Minibinder swaps against a DinB family protein

The binder covers a mostly helical surface of a DinB family protein from Bacillaceae. Aliphatic and aromatic side chains make up much of this surface, with polar and charged groups among them and a stretch of loop alongside.

Target sequence: MNGTDTVVLNIKEIRRRSIKVWQAIPDDKLDWKPDKEAMTCVEMVRHVLESEYYYHLAIKNLGSLKEFDSPFEKIPLQSIKDELEFAASYHQQFLDMITTFSEEDLTNIQ

Starting minibinder, 82 residues: SFEEFLDELAEKSPALREIARLIREIARDYSDPEAIERLKELFREHPEDAVEIAPAALGLYHVLSRKNDPVSVFSLWNQLFS

The two are predicted to dock like this:
């Protein structure tokens, strides 16, 4: 059993649990904001999904990004279901990158 | 406001009161692994409270997003749902 298999398994399980939580959001809370200046619940879900993609690119760049051209910001805000469907390919791309890691790559990741 | 949301949450059950307390603690100092692990345990122990937990967890995510970088906040989300 190698370290990448464990990391991939953990990331998949975290996404599964997150989806269960996000799908539990009551309809009357989808547009709810914790504070006046906040994102809505749907916008926050998108932000979490987008943050994984940011992290993916930051790993490839070996550090933080100078510019972040996010595909998540180029589409209109959708339902939870549609946001999850849009993010699915980016999630798989992140997993695919990790499956290519050597032991040295895992050691060098910040 | 999120403070009013947490006050209302705390009135609903002893478990949700403890969840609200831990969210306040983590919002102030997200580096305490004991608080994070306890919140994670409560989320798992109370699946019947998912309707309340979902917006509470996203509210915590929002508060931390204002003062922390995206990777750090994403990592916290991952810890809570690991």
């Amino acid at each position: 059993m190698n370290g990448t298999d464990t990391v991939v398994l953990n990331i998949k399980e975290i996404r599964r649990r997150s989806i269960k939580v996000w799908q539990a959001i009551p309809d009357d809370k989808l547009d709810w904001k914790p504070d006046k200046e906040a994102m809505t619940c749907v916008e926050m879900v998108r932000h979490v999904l987008e943050s994984e993609y940011y992290y993916h690119l930051a790993i490839k760049n070996l550090g933080s990004l100078k510019e972040f051209d996010s595909p998540f910001e180029k589409i209109p805000l959708q339902s939870i279901k549609d946001e999850l469907e849009f993010a699915a390919s980016y999630h798989q791309q992140f997993l695919d990158m990790i499956t290519t890691f050597s032991e040295e790559d895992l050691t060098n990741i910040q | 406001s999120f403070e009013e949301f947490l006050d209302e949450l705390a009135e609903k059950s002893p478990a949700l009161r403890e969840i609200a307390r831990l969210i306040r603690e983590i919002a102030r100092d997200y580096s305490d692994p004991e608080a994070i692990e306890r919140l994670k345990e409560l989320f798992r122990e109370h699946p019947e409270d998912a309707v309340e937990i979902a917006p509470a967890a996203l509210g915590l995510y929002h508060v931390l997003s204002r003062k922390n970088d995206p990777v750090s906040v994403f990592s916290l989300w991952n810890q809570l749902f690991s």

All structures and binding effects described here come from computation rather than experiment.

At the start, binder helix 1 meets the target loop around W32 and P34. Helix 4 runs from target V21 and I25 to M44 and H47, and helix 5 spans target Y55, V48, S18 and I14. Each mutant is made from, and compared with, the best design so far, called the template.

1. Swapping F2V and F5Y together in binder helix 1 is predicted to be strongly damaging. F2 rests on target P34 and hydrogen-bonds through its backbone to P34 and D35, whereas V2 holds no steady contact. Y5 keeps target W32 but loses K29. The helix probably loses its grip on the loop, though neither swap can be blamed alone, and the template is unchanged.

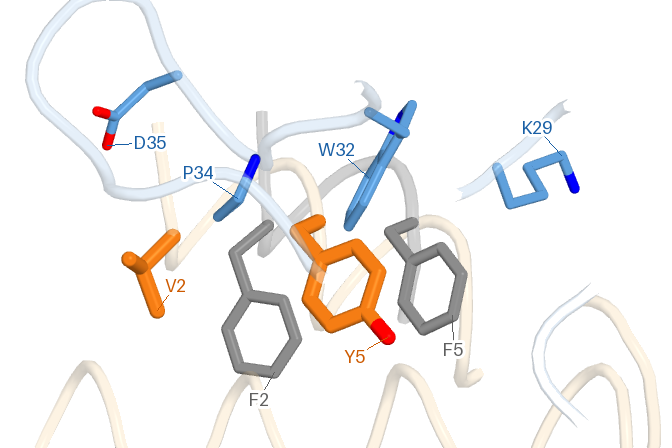
F2V and F5Y near target K29, W32, P34 and D35, with old side chains in gray, new ones in orange and target residues in blue. Throughout, dashed lines are the polar contacts of just the one model drawn; only those that persist from model to model count as bonds in the text.

2. F2P in helix 1 with A50V in helix 4 is also predicted to be strongly damaging. Proline, which has no backbone NH, touches target D35 but makes none of F2's hydrogen bonds. V50 reaches target V21 where alanine only grazed A24, while nearby binder residues lose target I25, P26 and W32. Both swaps are dropped.

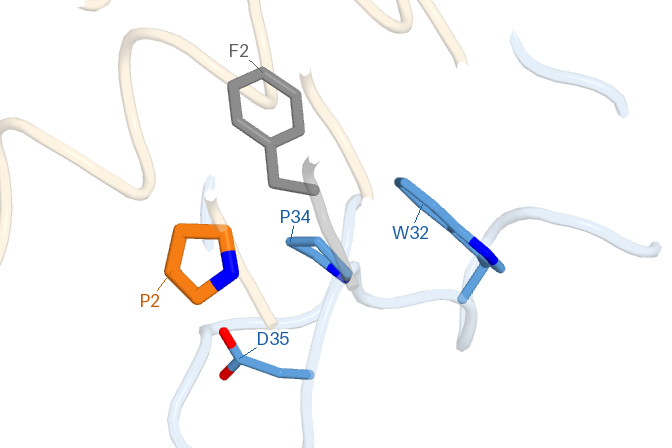
F2P beside target W32, P34 and D35.

3. V51S, in helix 4, is predicted to be advantageous. Serine lies against target P26 just as valine did, so the contacts do not explain the gain. A smaller, polar side chain may simply suit this spot. V51S enters the template.

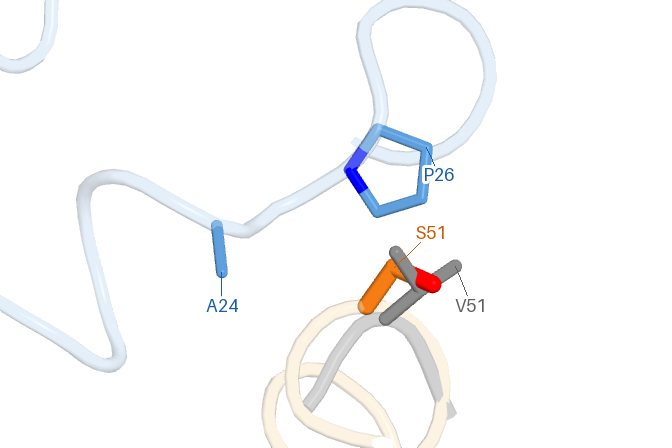
V51S beside target A24 and P26.

4. For F74M with F81R, both in helix 5, the predicted effect is severely damaging. In the template, F74 lies against target S51, E52, Y55 and F94, and F81 covers V21. The mutant cannot be placed reliably on the target, so its contacts are unknown. Removing both rings and adding a charge near a nonpolar patch may undermine the helix's fit. The template stands.

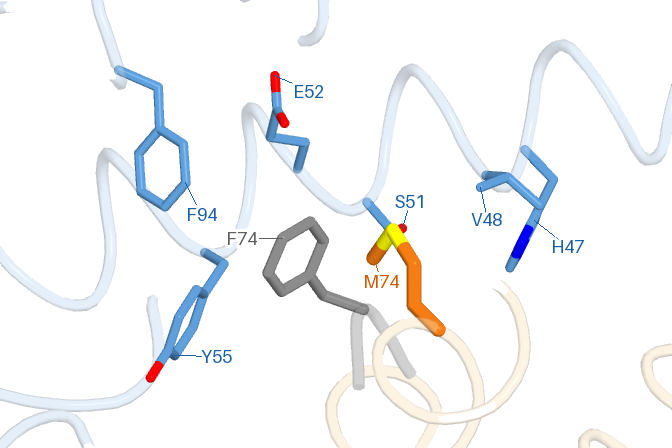
F74M, with the mutant laid onto the earlier design's pose, among target H47, V48, S51, E52, Y55 and F94.

5. The helix 4 swap P55Y is predicted to be damaging. Proline touches target W32, and tyrosine adds I25, K29 and C41. However, binder S51 moves from target P26 to A24, and binder S82 loses its backbone hydrogen bond to target R17. The large ring may gain its contacts by displacing its neighbours, and it is not kept.

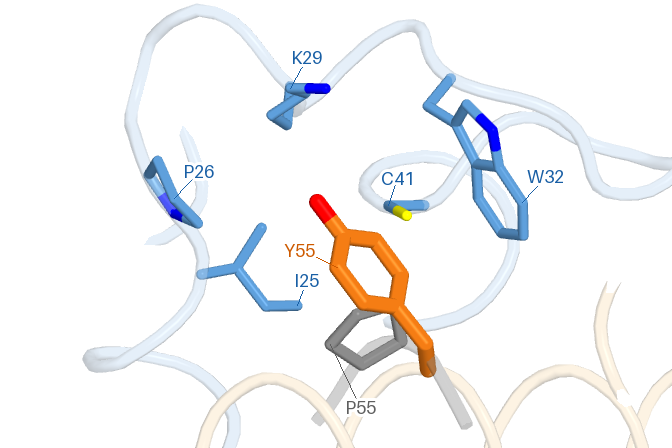
P55Y among target I25, P26, K29, W32 and C41.

6. Combining F5W in helix 1 with F74Y in helix 5 is predicted to be damaging. W5 stays on target W32 but gives up K29. Y74 keeps target S51, E52 and Y55, adds a hydrogen bond to E52 and loses F94. The new bond does not rescue the pair, and neither swap is retained.

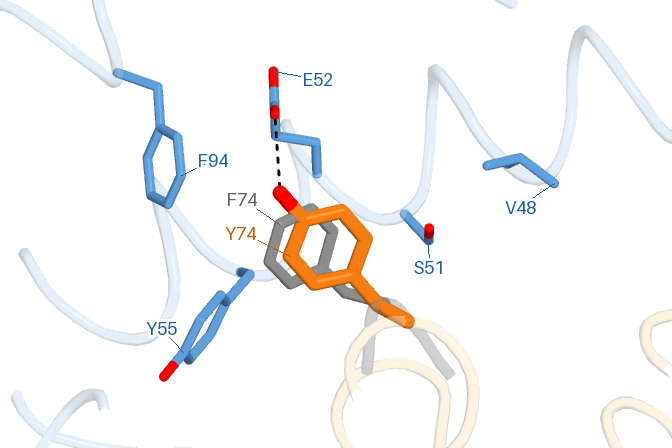
F74Y among target V48, S51, E52, Y55 and F94.

7. R44Q in helix 3 and F81L in helix 5 are together predicted to be damaging. Glutamine removes a positive charge near target R17 and hardly contacts that residue. Leucine trades target V21 for R17 and S18, with a backbone hydrogen bond to R17. Uncovering V21 may outweigh any relief of repulsion, but the swaps are not separated. The template stays.

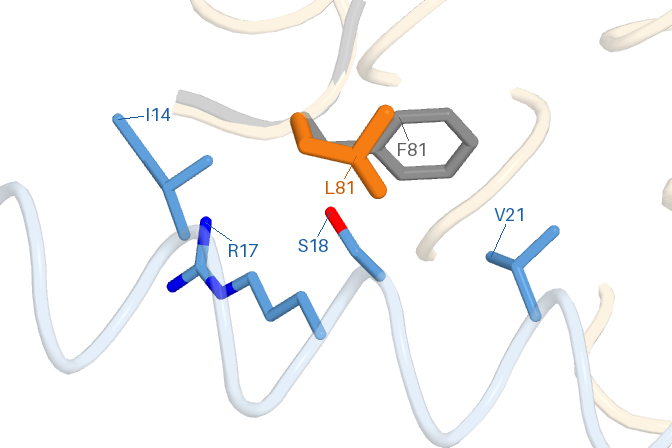
F81L near target I14, R17, S18 and V21.

8. At the same positions, R44K with F81M is predicted to be advantageous. K44 touches target R17 and still places a like charge beside it. M81 keeps the V21 contact that phenylalanine made and extends to target I14, R17 and S18. Flexible methionine plausibly follows this helical surface better, although lysine may contribute too. Both swaps join the template.

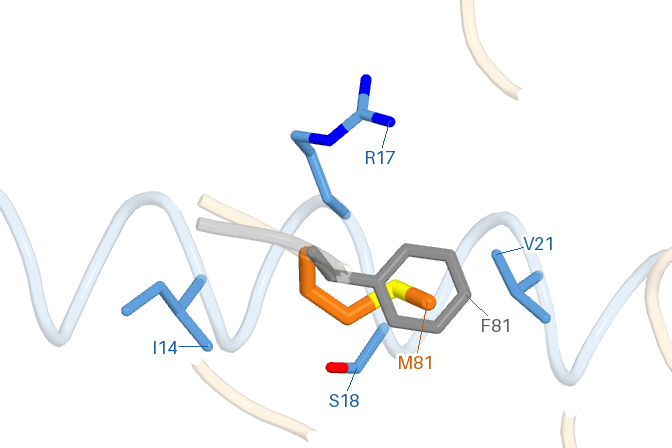
F81M near target I14, R17, S18 and V21.

9. The binder loop swaps P47E and D49N are predicted to be strongly damaging. Neither original residue has a steady target contact, nor does N49. E47 and its binder neighbour E48 form salt bridges with target K20, but the binder shifts. F2 loses its hydrogen bonds to target P34 and D35, and binder S51 leaves target P26. Neither swap is kept.

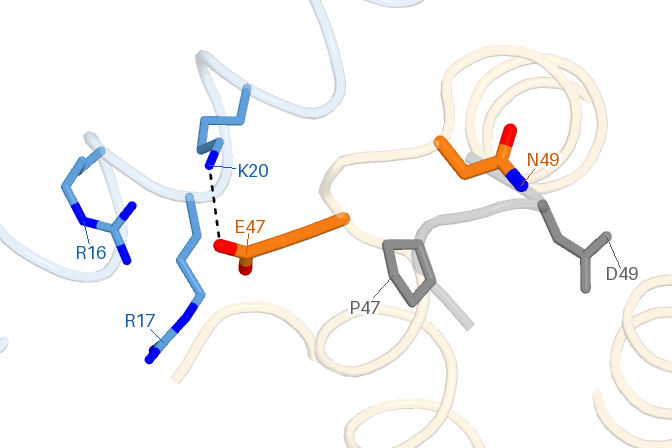
P47E and D49N with target R16, R17 and K20.

10. On its own, P47E is again predicted to be strongly damaging. Where proline had no lasting partner, glutamate pairs with target R16, R17 and K20. The binder shifts once more and loses the same contacts with the target loop, so D49N is not needed for the harm. This basic patch seems to draw the binder out of position, and the template keeps P47.

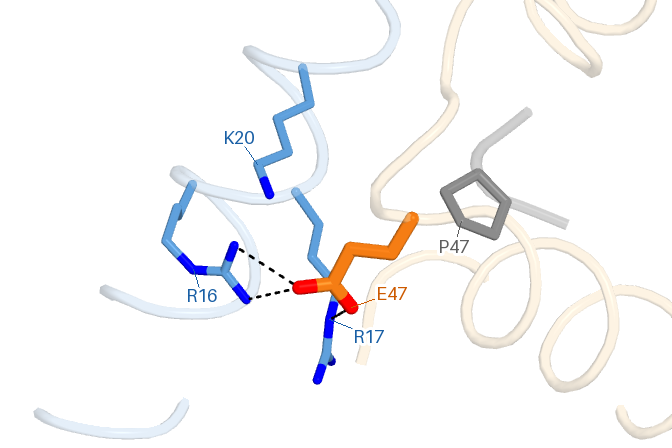
P47E near target R16, R17 and K20, with the old binder laid onto the new pose.

11. In helix 4, H62D with V63S is predicted to be advantageous. Histidine touched target P34, A38 and M44. Aspartate keeps A38 and M44, exchanges P34 for M39 and hydrogen-bonds to the M39 backbone. A short carboxylate is a good partner for an exposed loop amide, which may explain the gain. Position 63 has no steady target contact before or after, but an indirect effect is possible. Both swaps are carried forward.

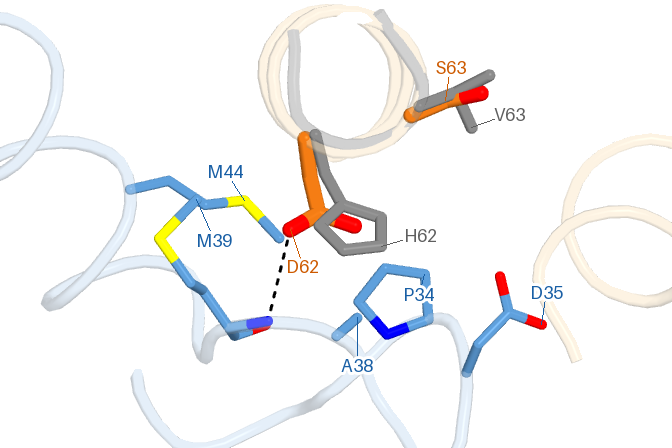
H62D and V63S with target P34, D35, A38, M39 and M44.

12. Pairing F2I in helix 1 with N78D in helix 5 is predicted to be highly damaging. I2 preserves the contact and backbone hydrogen bond with target P34 but loses the bond to D35. D78 touches target I14 as asparagine did, now setting a charge against a nonpolar side chain. Binder Y61 also loses its hydrogen bond to target S51. Either swap could be responsible, and both are discarded.

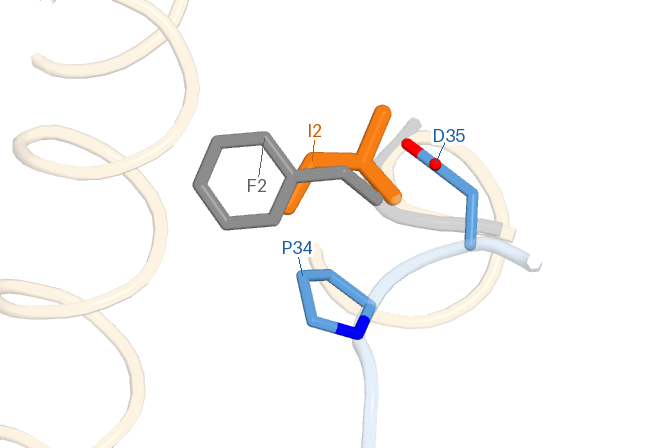
F2I beside target P34 and D35.

13. F5W alone, in helix 1, is predicted to be damaging. Tryptophan again holds target W32 without K29, and binder F2 loses its hydrogen bond to target D35. The bulkier ring appears to fit the loop less well, which could also account for some of the loss in mutant 6. F5 remains in the template.

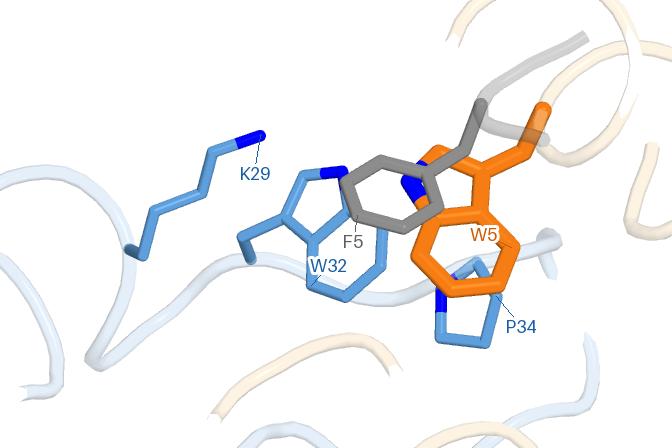
F5W beside target K29, W32 and P34.

14. With F5M in helix 1 and Y61H in helix 4, the predicted effect is strongly damaging. M5 keeps target W32 and loses K29. Y61 hydrogen-bonds to target H47 and S51 and to the backbone of H47 and V48. H61 still touches V48, but of those bonds it keeps only the one to the H47 side chain. Histidine is probably too short to stand in for the tyrosine hydroxyl, though M5 may share the blame. The template is unchanged.

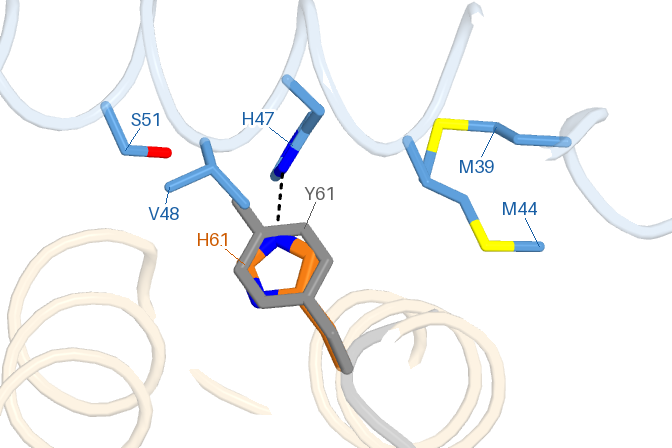
Y61H among target M39, M44, H47, V48 and S51.

15. A54F and D62F, both in helix 4, are predicted to be severely damaging. A54 nestles against target V21, A24 and I25, whereas F54 finds no steady contact, suggesting that a ring has no room there. F62 touches target P34 in place of A38, M39 and M44, and cannot make aspartate's hydrogen bond. Neither swap goes forward.

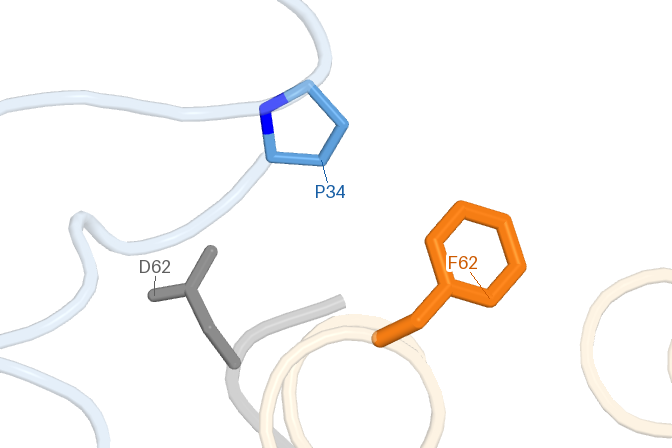
D62F near target P34, with the old binder laid onto the new pose.

16. The helix 4 pair L58E and D62W is predicted to be damaging. L58 sits in a nonpolar pocket of target W22, I25, C41, M44 and V45. Glutamate hydrogen-bonds to W22 but loses V45, and burying its charge is probably costly. W62 leaves target M39 and M44 for P34 and D35, while binder Y61 loses much of its hydrogen bonding. The two effects cannot be separated, and the template stands.

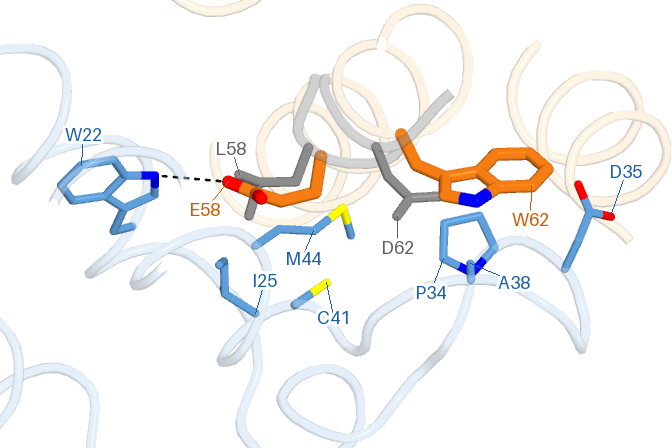
L58E and D62W among target W22, I25, P34, D35, A38, C41 and M44.

17. S82N, at the binder's C terminus, is predicted to be tolerated, with essentially no change. Asparagine touches target I14 as serine did and adds a backbone hydrogen bond to R17. A bond at a potentially mobile chain end may be worth little, and the template keeps serine.

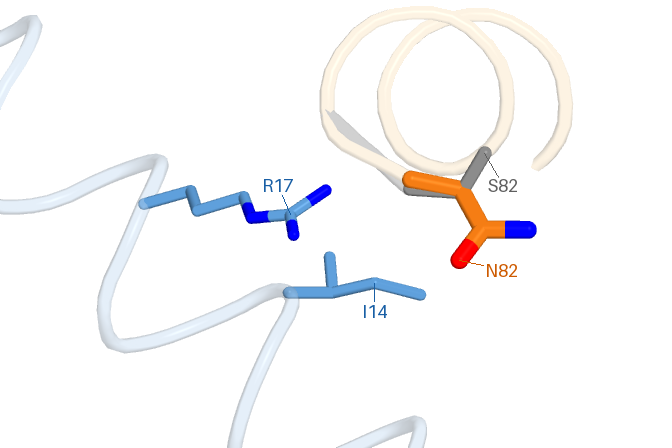
S82N beside target I14 and R17.

The best design overall is mutant 11, which carries R44K, V51S, H62D, V63S and F81M. Together these swaps are predicted to be strongly advantageous over the start, and the interface is modelled with confidence.

Final sequence: SFEEFLDELAEKSPALREIARLIREIARDYSDPEAIERLKELFKEHPEDASEIAPAALGLYDSLSRKNDPVSVFSLWNQLMS

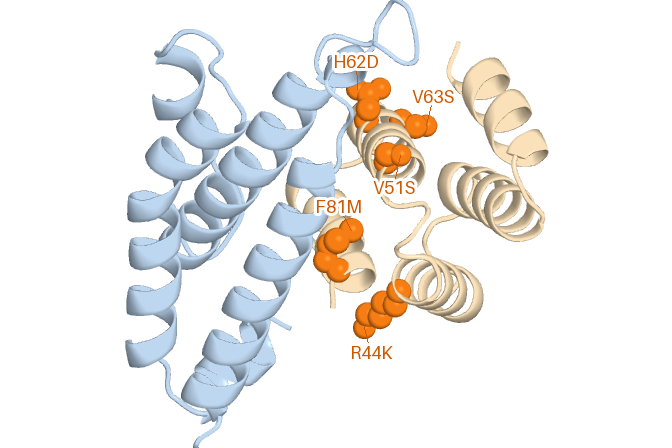
The final complex, with the target in pale blue, the binder in pale orange and the side chains that differ from the start as orange spheres.

Along the target loop, the predictions favor phenylalanine at binder positions 2 and 5. Every replacement of F2 loses the hydrogen bond to target D35, and every replacement of F5 loses target K29, although only F5W is tested alone. In helix 4 they favor small residues at 51, 54 and 55 (serine, alanine and proline), leucine at 58 in the nonpolar pocket, and tyrosine at 61 for hydrogen bonds around target H47 and S51. They also favor aspartate at 62, introduced together with S63, against the backbone of target M39.

In helix 5 the favored design has phenylalanine at 74 against target Y55, and methionine at 81, introduced together with K44, across target R17, S18 and V21. Binder W77 lies against target S18, W22 and V48, and binder R66 forms a salt bridge with target D35, but no swap tests either.

The predictions disfavor bulky rings at binder 55 and a glutamate at 47 near the target's basic patch. Paired swaps also caution against rings at 54, large nonpolar side chains at 62, and charges at 58, 78 or 81. Overall, they favor new contacts that leave helix 1 on the target loop and the hydrogen bonds of binder Y61 intact.